# Mutating a minibinder against the response regulator Rcp1

The target is the response regulator Rcp1 from Fibrella, possibly a single domain of it: MKRNGKMVILIADDDDDDRVLLRQALMSASFDGIIEFVENGEQLIQYLDACLRGEPDAPPAPALLLVDLNMPIVNGLEALKQIKSSAHYRHLPVVILTTSSAEQDIRESYNLGAASFVTKPITFSQLVETMNALQSYWLGTVRLPRQF

The starting design is a 93-residue minibinder: MKLSREEIEALLARIEELMREGAAVKRRFLRDGSAETKAEINRLKAELRAVVYALGESGVDADRIRNAVNSSRAHVGGFNLMIARQLDEYAAQ

Computed backbone of the complex, before any changes:
């Protein structure tokens, strides 16, 4: 989804340092869109609900969701399930971006409808490469349905 | 840069301990979301940054430090990448 002609990535991640690094990695990958953050699955759903209501000061509607599994309150798998169970939100591509590489997490994420599962790299240069790959594919290569 | 081999190994081992402690505290935070648990995470991050700094000032190769951070096989959210960025910034100087 675009705001002012810009594509919006919404990132759900509870860690203060990871959010800073994810922003830095996207900027280093020359992403020129809007990056929005929420800190858990509850805030993620609230964000989407605000977009759906369409009030003048609603946050920008996202084109792509990057969701960490390990978040307090509402975790990433529960958020994914809620999103993909909703007639309003199920069209949104949800990419899991998480520290986990456990087979159970991978299988469950795909079973719940994740568009892909990405284990966070352990170097910043690889994080930049990963962010560039994700934004290039989802925002530059594929066609996405119209939103809200 | 005058740390003995034994002192360097002790600090590298401390990194592994901090990563294990960090993993445990993050698991508690995922359950309770509390300000106290978040504060403990921040304390552990600060100690980890300080140990990494001391090893770097002593001339320890960045790859040895990375290996210690990653040797636990646990990717602890906010810990691994923070240190990776710290080490990358040193290499860029």

Every structure and binding outcome here is computed rather than measured.

The binder's K26 (helix 1), K38 and K45 (helix 2) form salt bridges with the target's acidic stretch D14–D17. Binder F29 and L30 rest against the target's N70–P72 loop. In a binder loop, H75 meets target T99 and K120, while the G78 backbone hydrogen-bonds to target D18. From helix 4, L81 and R85 cover the target's hydrophobic L21, I122, F124 and L127.

Each trial mutates the binder and is compared with the working design, the best so far.

## Trial 1: K26E/N70Y/L81V

Q: What follows from K26E, N70Y in binder helix 3, and L81V?

A: Predicted binding is greatly reduced, and no reliable pose emerges. K26E puts an acid where lysine paired with target D14 and D15, and valine has less reach toward target I122 and L127. Binder N70 only grazed target I122. The individual effects cannot be separated.

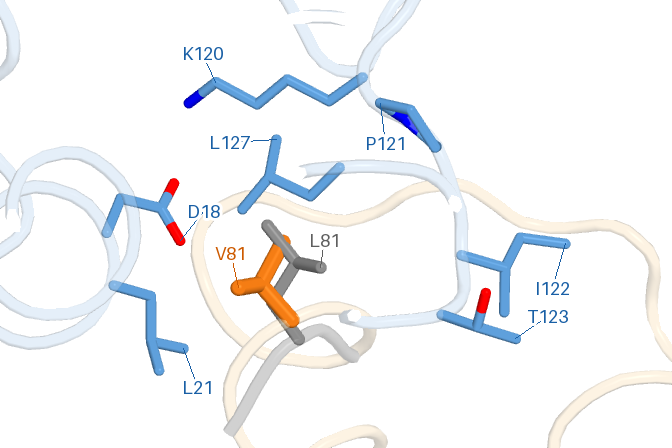
L81V near target I122 and L127, with the old side chain gray, the new one orange and target residues blue. Here and below, any dashes link polar atoms that lie close in one sampled model; the text goes by what most predictions agree on, which may be fewer bonds.

## Trial 2: F29M/K45R/G77P

Q: How does the binder fare with F29M, K45R and the loop mutation G77P?

A: It is far less likely to bind, by the model, which cannot place it confidently. Arginine keeps the charge facing target D15 and D17, but methionine removes the ring against target D14 and P72, and proline restricts the loop. Any could contribute.

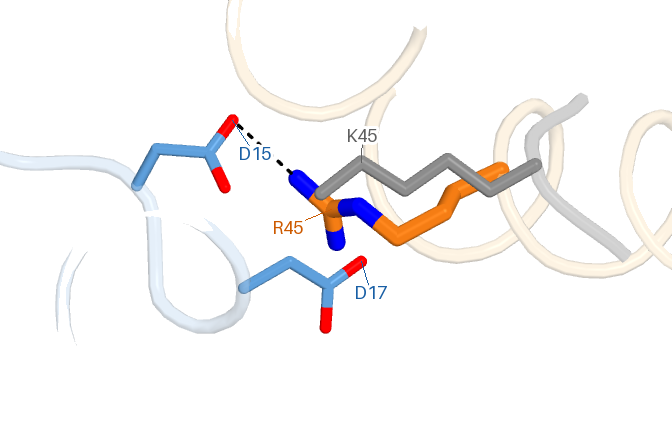
K45R with target D15 and D17.

## Trial 3: M82K

Q: What does M82K, in helix 4, do?

A: Predicted affinity falls. Methionine only brushed target D17 and L21, whereas lysine lies against both without forming a salt bridge. The added contact does not explain the loss.

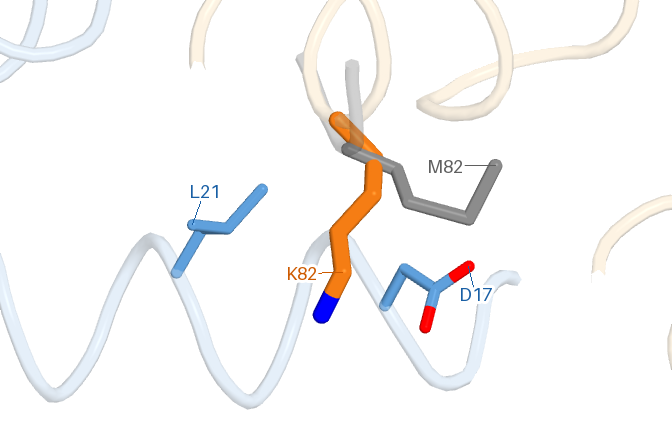
M82K with target D17 and L21.

## Trial 4: M82V

Q: What about M82V at the same position?

A: This mutation is predicted to be roughly neutral. Valine touches target D17, and binder A84 and D88 reach target F124, while binder R85 leaves target L21. These shifts may cancel out.

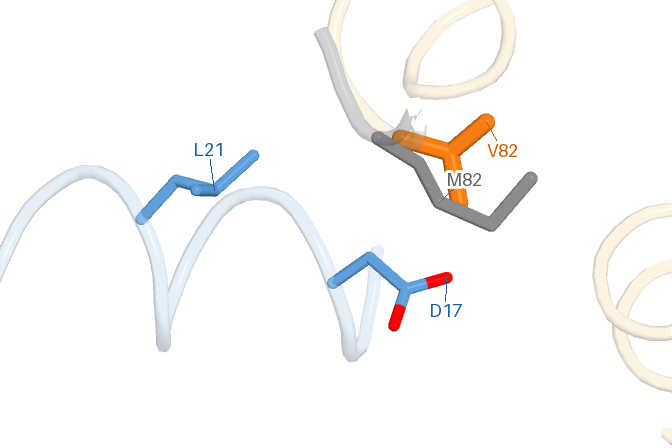
M82V beside target D17 and L21.

## Trial 5: K45E

Q: What happens when K45E reverses a charge in helix 2?

A: Predicted affinity falls sharply, leaving no dependable pose. Lysine bridged target D15 and D17, which probably repel glutamate. As a lone mutation, this shows that the position matters.

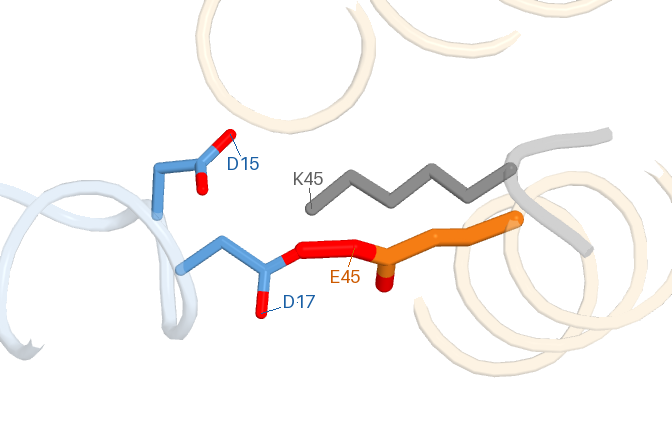
K45E with target D15 and D17.

## Trial 6: L81F

Q: How does L81F, a larger hydrophobic side chain, perform?

A: It is predicted to be deleterious. Leucine sat against target I122 and L127. Phenylalanine keeps L127 but trades I122 for D18, L21 and K120, while binder A84 takes up I122. The ring may fit less well, pressing against charged groups.

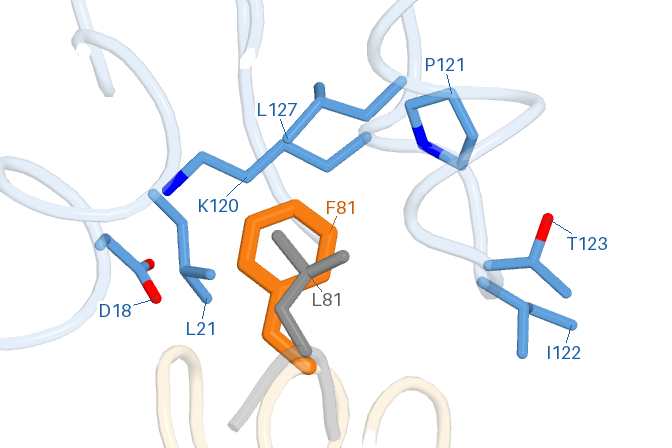
L81F among target D18, L21, K120, I122 and L127.

## Trial 7: G33M/H75L/G78K

Q: What comes of the loop mutations G33M, H75L and G78K?

A: Predicted binding is severely reduced, with no trustworthy pose. Leucine cannot reproduce histidine's hydrogen bond to the target K120 backbone, and lysine may disturb the backbone that bonded to target D18. G33 only skimmed target P72. No mutation is isolated.

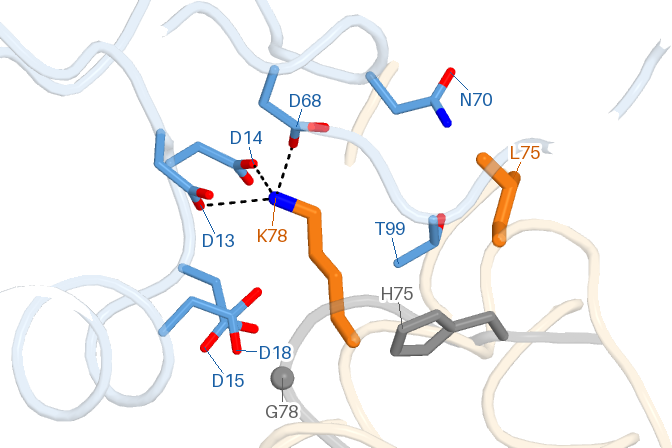
G78K and H75L near target D18, D68 and T99.

## Trial 8: L30N/K45V/H75D

Q: What is the effect of L30N, K45V and H75D?

A: The binder is much less likely to bind, by the model. N30 loosens the packing on the target's N70–P72 loop, and V45 loses the salt bridges to target D15 and D17. D75 leaves target K120 and hydrogen-bonds to target N70 and T99, but sits near the like-charged D68. New backbone bonds from binder K26 and K38 apparently cannot compensate.

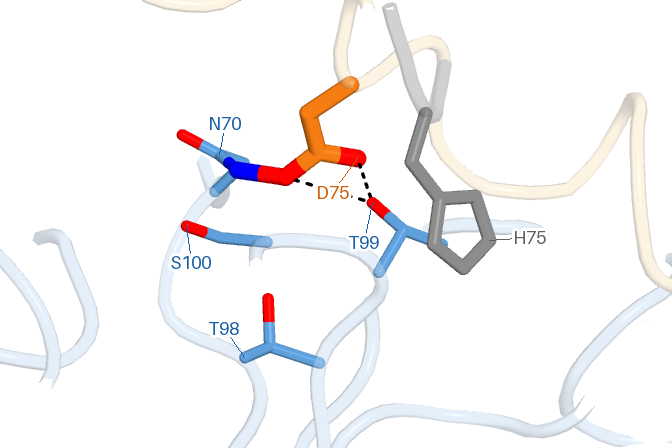
H75D near target N70 and T99, with the old binder overlaid on the new pose.

## Trial 9: G77S

Q: What does G77S do in the binder loop?

A: Predicted binding is improved. Glycine scarcely met target D15, D18 and T99; serine hydrogen-bonds to D18, and binder L81 gains contact with target T123. A small, uncharged donor seems to suit this acidic spot. G77S joins the working design.

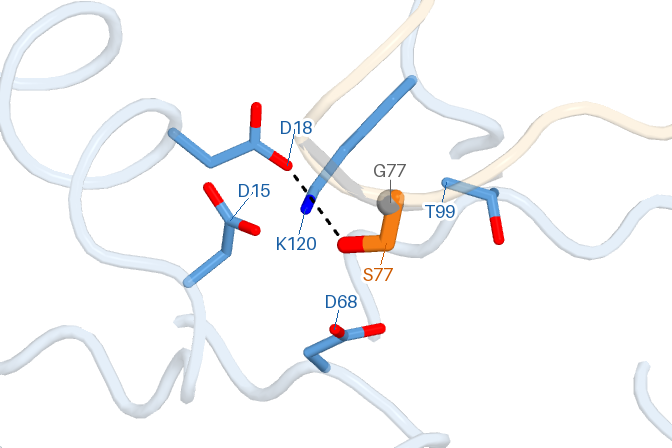
G77S with target D15, D18 and T99.

## Trial 10: G33A

Q: What results from G33A, in the loop after helix 1?

A: Predicted affinity rises. Glycine only skimmed target P72, whereas alanine nestles against P72 and I73, its methyl group plausibly filling a small hydrophobic gap. G33A is carried forward.

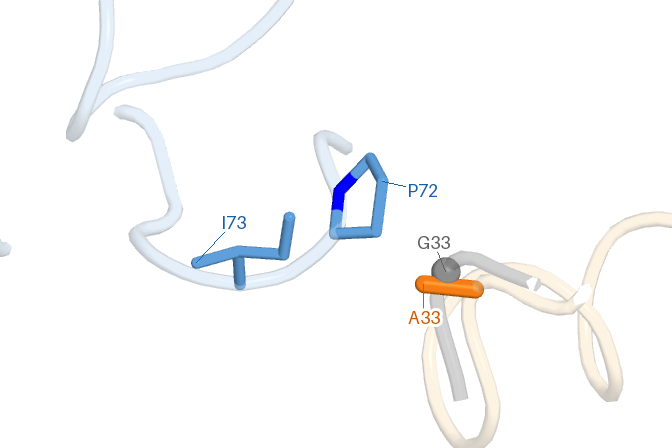
G33A with target P72 and I73.

## Trial 11: K26E

Q: How does K26E behave alone?

A: It is predicted to be strongly deleterious. The salt bridges to target D14 and D15 vanish, and glutamate meets target N70 and T99 instead. Binder K38 switches from target D16 to D14, and binder L30 slips from target N70 and M71 to N75. Repulsion probably displaces the binder, and may have contributed in trial 1.

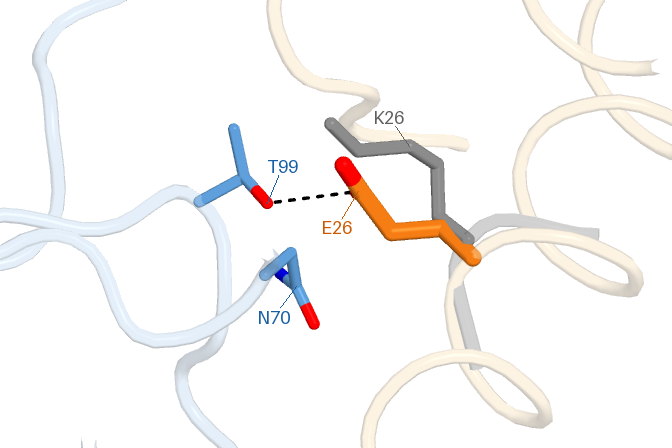
K26E near target N70 and T99, with the old binder overlaid on the new pose.

## Trial 12: D88E

Q: What does lengthening a helix 4 acid with D88E do?

A: Predicted binding is essentially unchanged. Aspartate hardly reached target F124 and S125; glutamate hydrogen-bonds to both backbones and lies against F124. Binder R49 also pairs with target D17. These gains bring no clear predicted benefit, and the working design keeps D88.

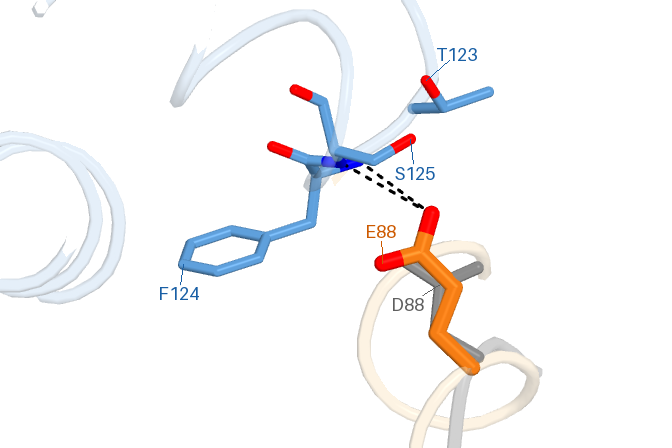
D88E with target F124 and S125.

## Trial 13: G56L/A84G/D88E

Q: What happens when D88E accompanies G56L in helix 2 and A84G in helix 4?

A: The binder is more likely to bind, by the model. Position 56 has no steady target contact before or after, and position 84 still only grazes target I122. E88 repeats its trial 12 contacts and adds a hydrogen bond to target S125. Binder H75 trades packing on target K120 for a bond to the T99 backbone. D88E alone was predicted neutral, so the other mutations or the combination probably matter. All three are kept.

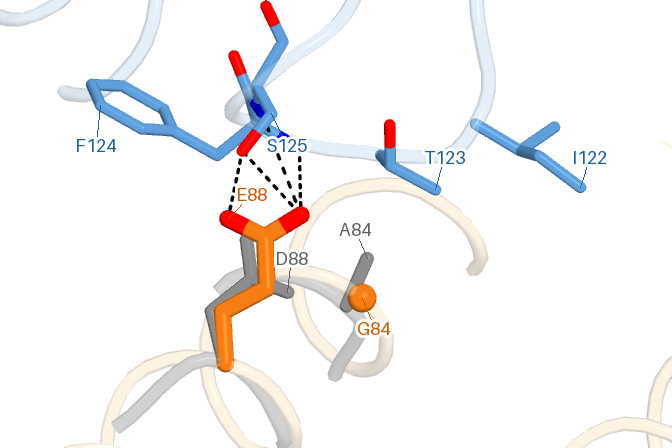
D88E and A84G beside target I122, T123, F124 and S125.

## Trial 14: A33V/K45L/E88L

Q: How do the hydrophobic replacements A33V, K45L and E88L fare?

A: Predicted affinity falls steeply, and the pose becomes uncertain. Leucines can form neither K45's salt bridges to target D15 and D17 nor E88's hydrogen bonds to target F124 and S125. Valine adds bulk beside target P72. Losing K45's charge is a plausible cause, though not isolated here.

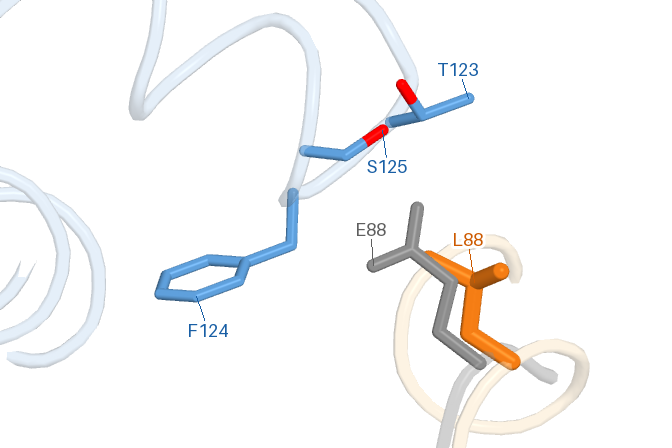
E88L with target T123, F124 and S125.

## Trial 15: A33R/R85Q/E88I

Q: What follows from A33R, R85Q and E88I?

A: Together they are predicted to be highly deleterious, yielding no credible pose. Arginine may crowd target P72, glutamine shortens the side chain covering target L21 and F124, and isoleucine cannot make E88's hydrogen bonds. Their shares are unknown.

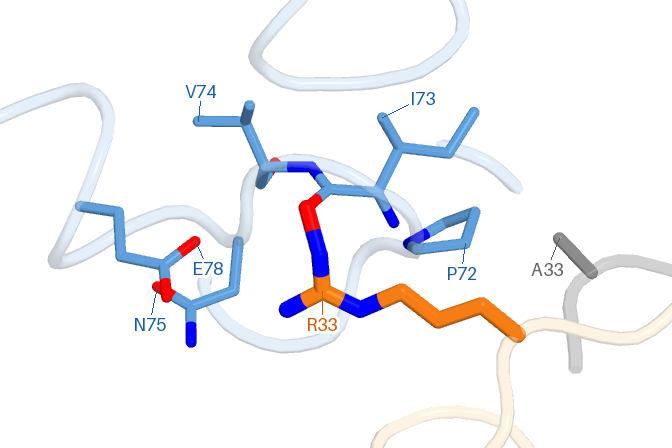
A33R near target P72, I73 and E78.

## Trial 16: F29N/L30N/R85Q

Q: How do the polar replacements F29N, L30N and R85Q fare?

A: Predicted binding is reduced. N29 exchanges packing on target P72 for a hydrogen bond to target D14. N30 keeps target N70 but loses M71 and P72, while Q85 retains target L21 and F124. Lost hydrophobic cover is a likely, though unisolated, cause.

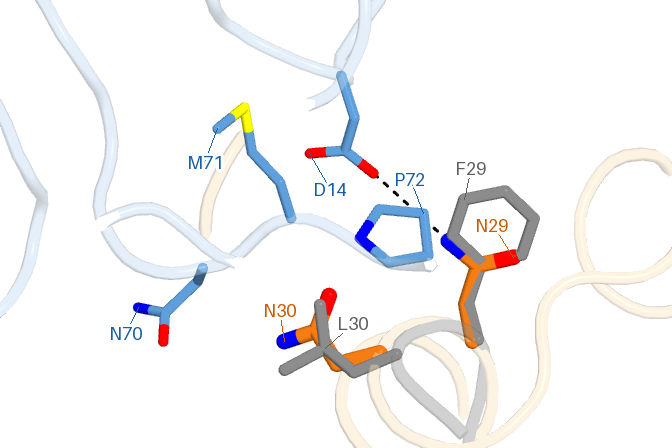
L30N and F29N with target D14, N70, M71 and P72.

## Trial 17: S77D

Q: What does S77D do in the binder loop?

A: Predicted affinity falls. Serine's hydrogen bond to target D18 is lost, as is binder H75's to the T99 backbone. Aspartate touches target T99 and forms a salt bridge with K120, but lies near target D13, D14, D18 and D68, whose repulsion probably dominates.

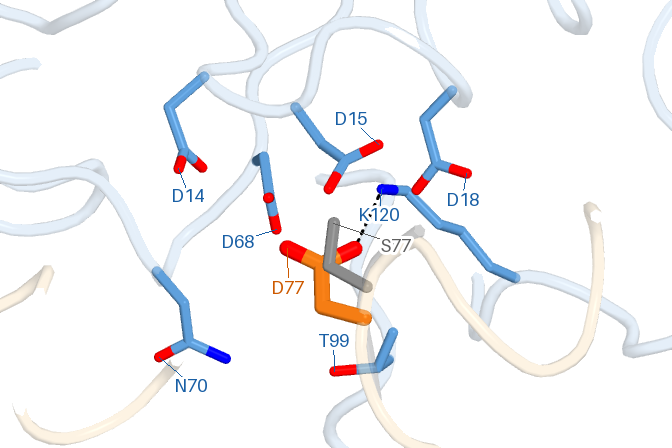
S77D among target D14, D18, D68, T99 and K120.

## The final design

The best design comes from trial 13 and carries G33A/G56L/G77S/A84G/D88E. Its modelled interface is confident, and its predicted binding is greatly improved over the start.

Its sequence is: MKLSREEIEALLARIEELMREGAAVKRRFLRDASAETKAEINRLKAELRAVVYALLESGVDADRIRNAVNSSRAHVSGFNLMIGRQLEEYAAQ

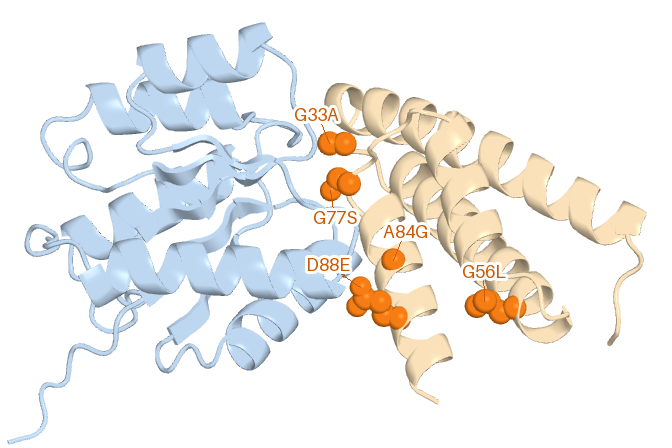
The final complex, with the target pale blue, the binder pale orange and side chains that differ from the start as orange spheres.

## What this target wants

The predictions favor positive charge facing the target's D14–D17 stretch: lysine at binder positions 26 and 45, accompanied by K38. Near target D18, they favor serine at binder position 77, with H75 and G78 retained as hydrogen-bonding neighbors.

Against the target's P72 loop, they favor alanine at binder position 33 and, on evidence from combined mutations, hydrophobic F29 and L30. The patch around target I122 and L127 prefers leucine to phenylalanine at binder position 81. Binder R85 and E88 flank target F124, though E88's predicted benefit appears only alongside G56L and A84G.

The predictions argue against acids at binder positions 26, 45 and 77, and lysine at 82. Extra contacts alone do not ensure better predicted binding; charge and fit appear to count for more.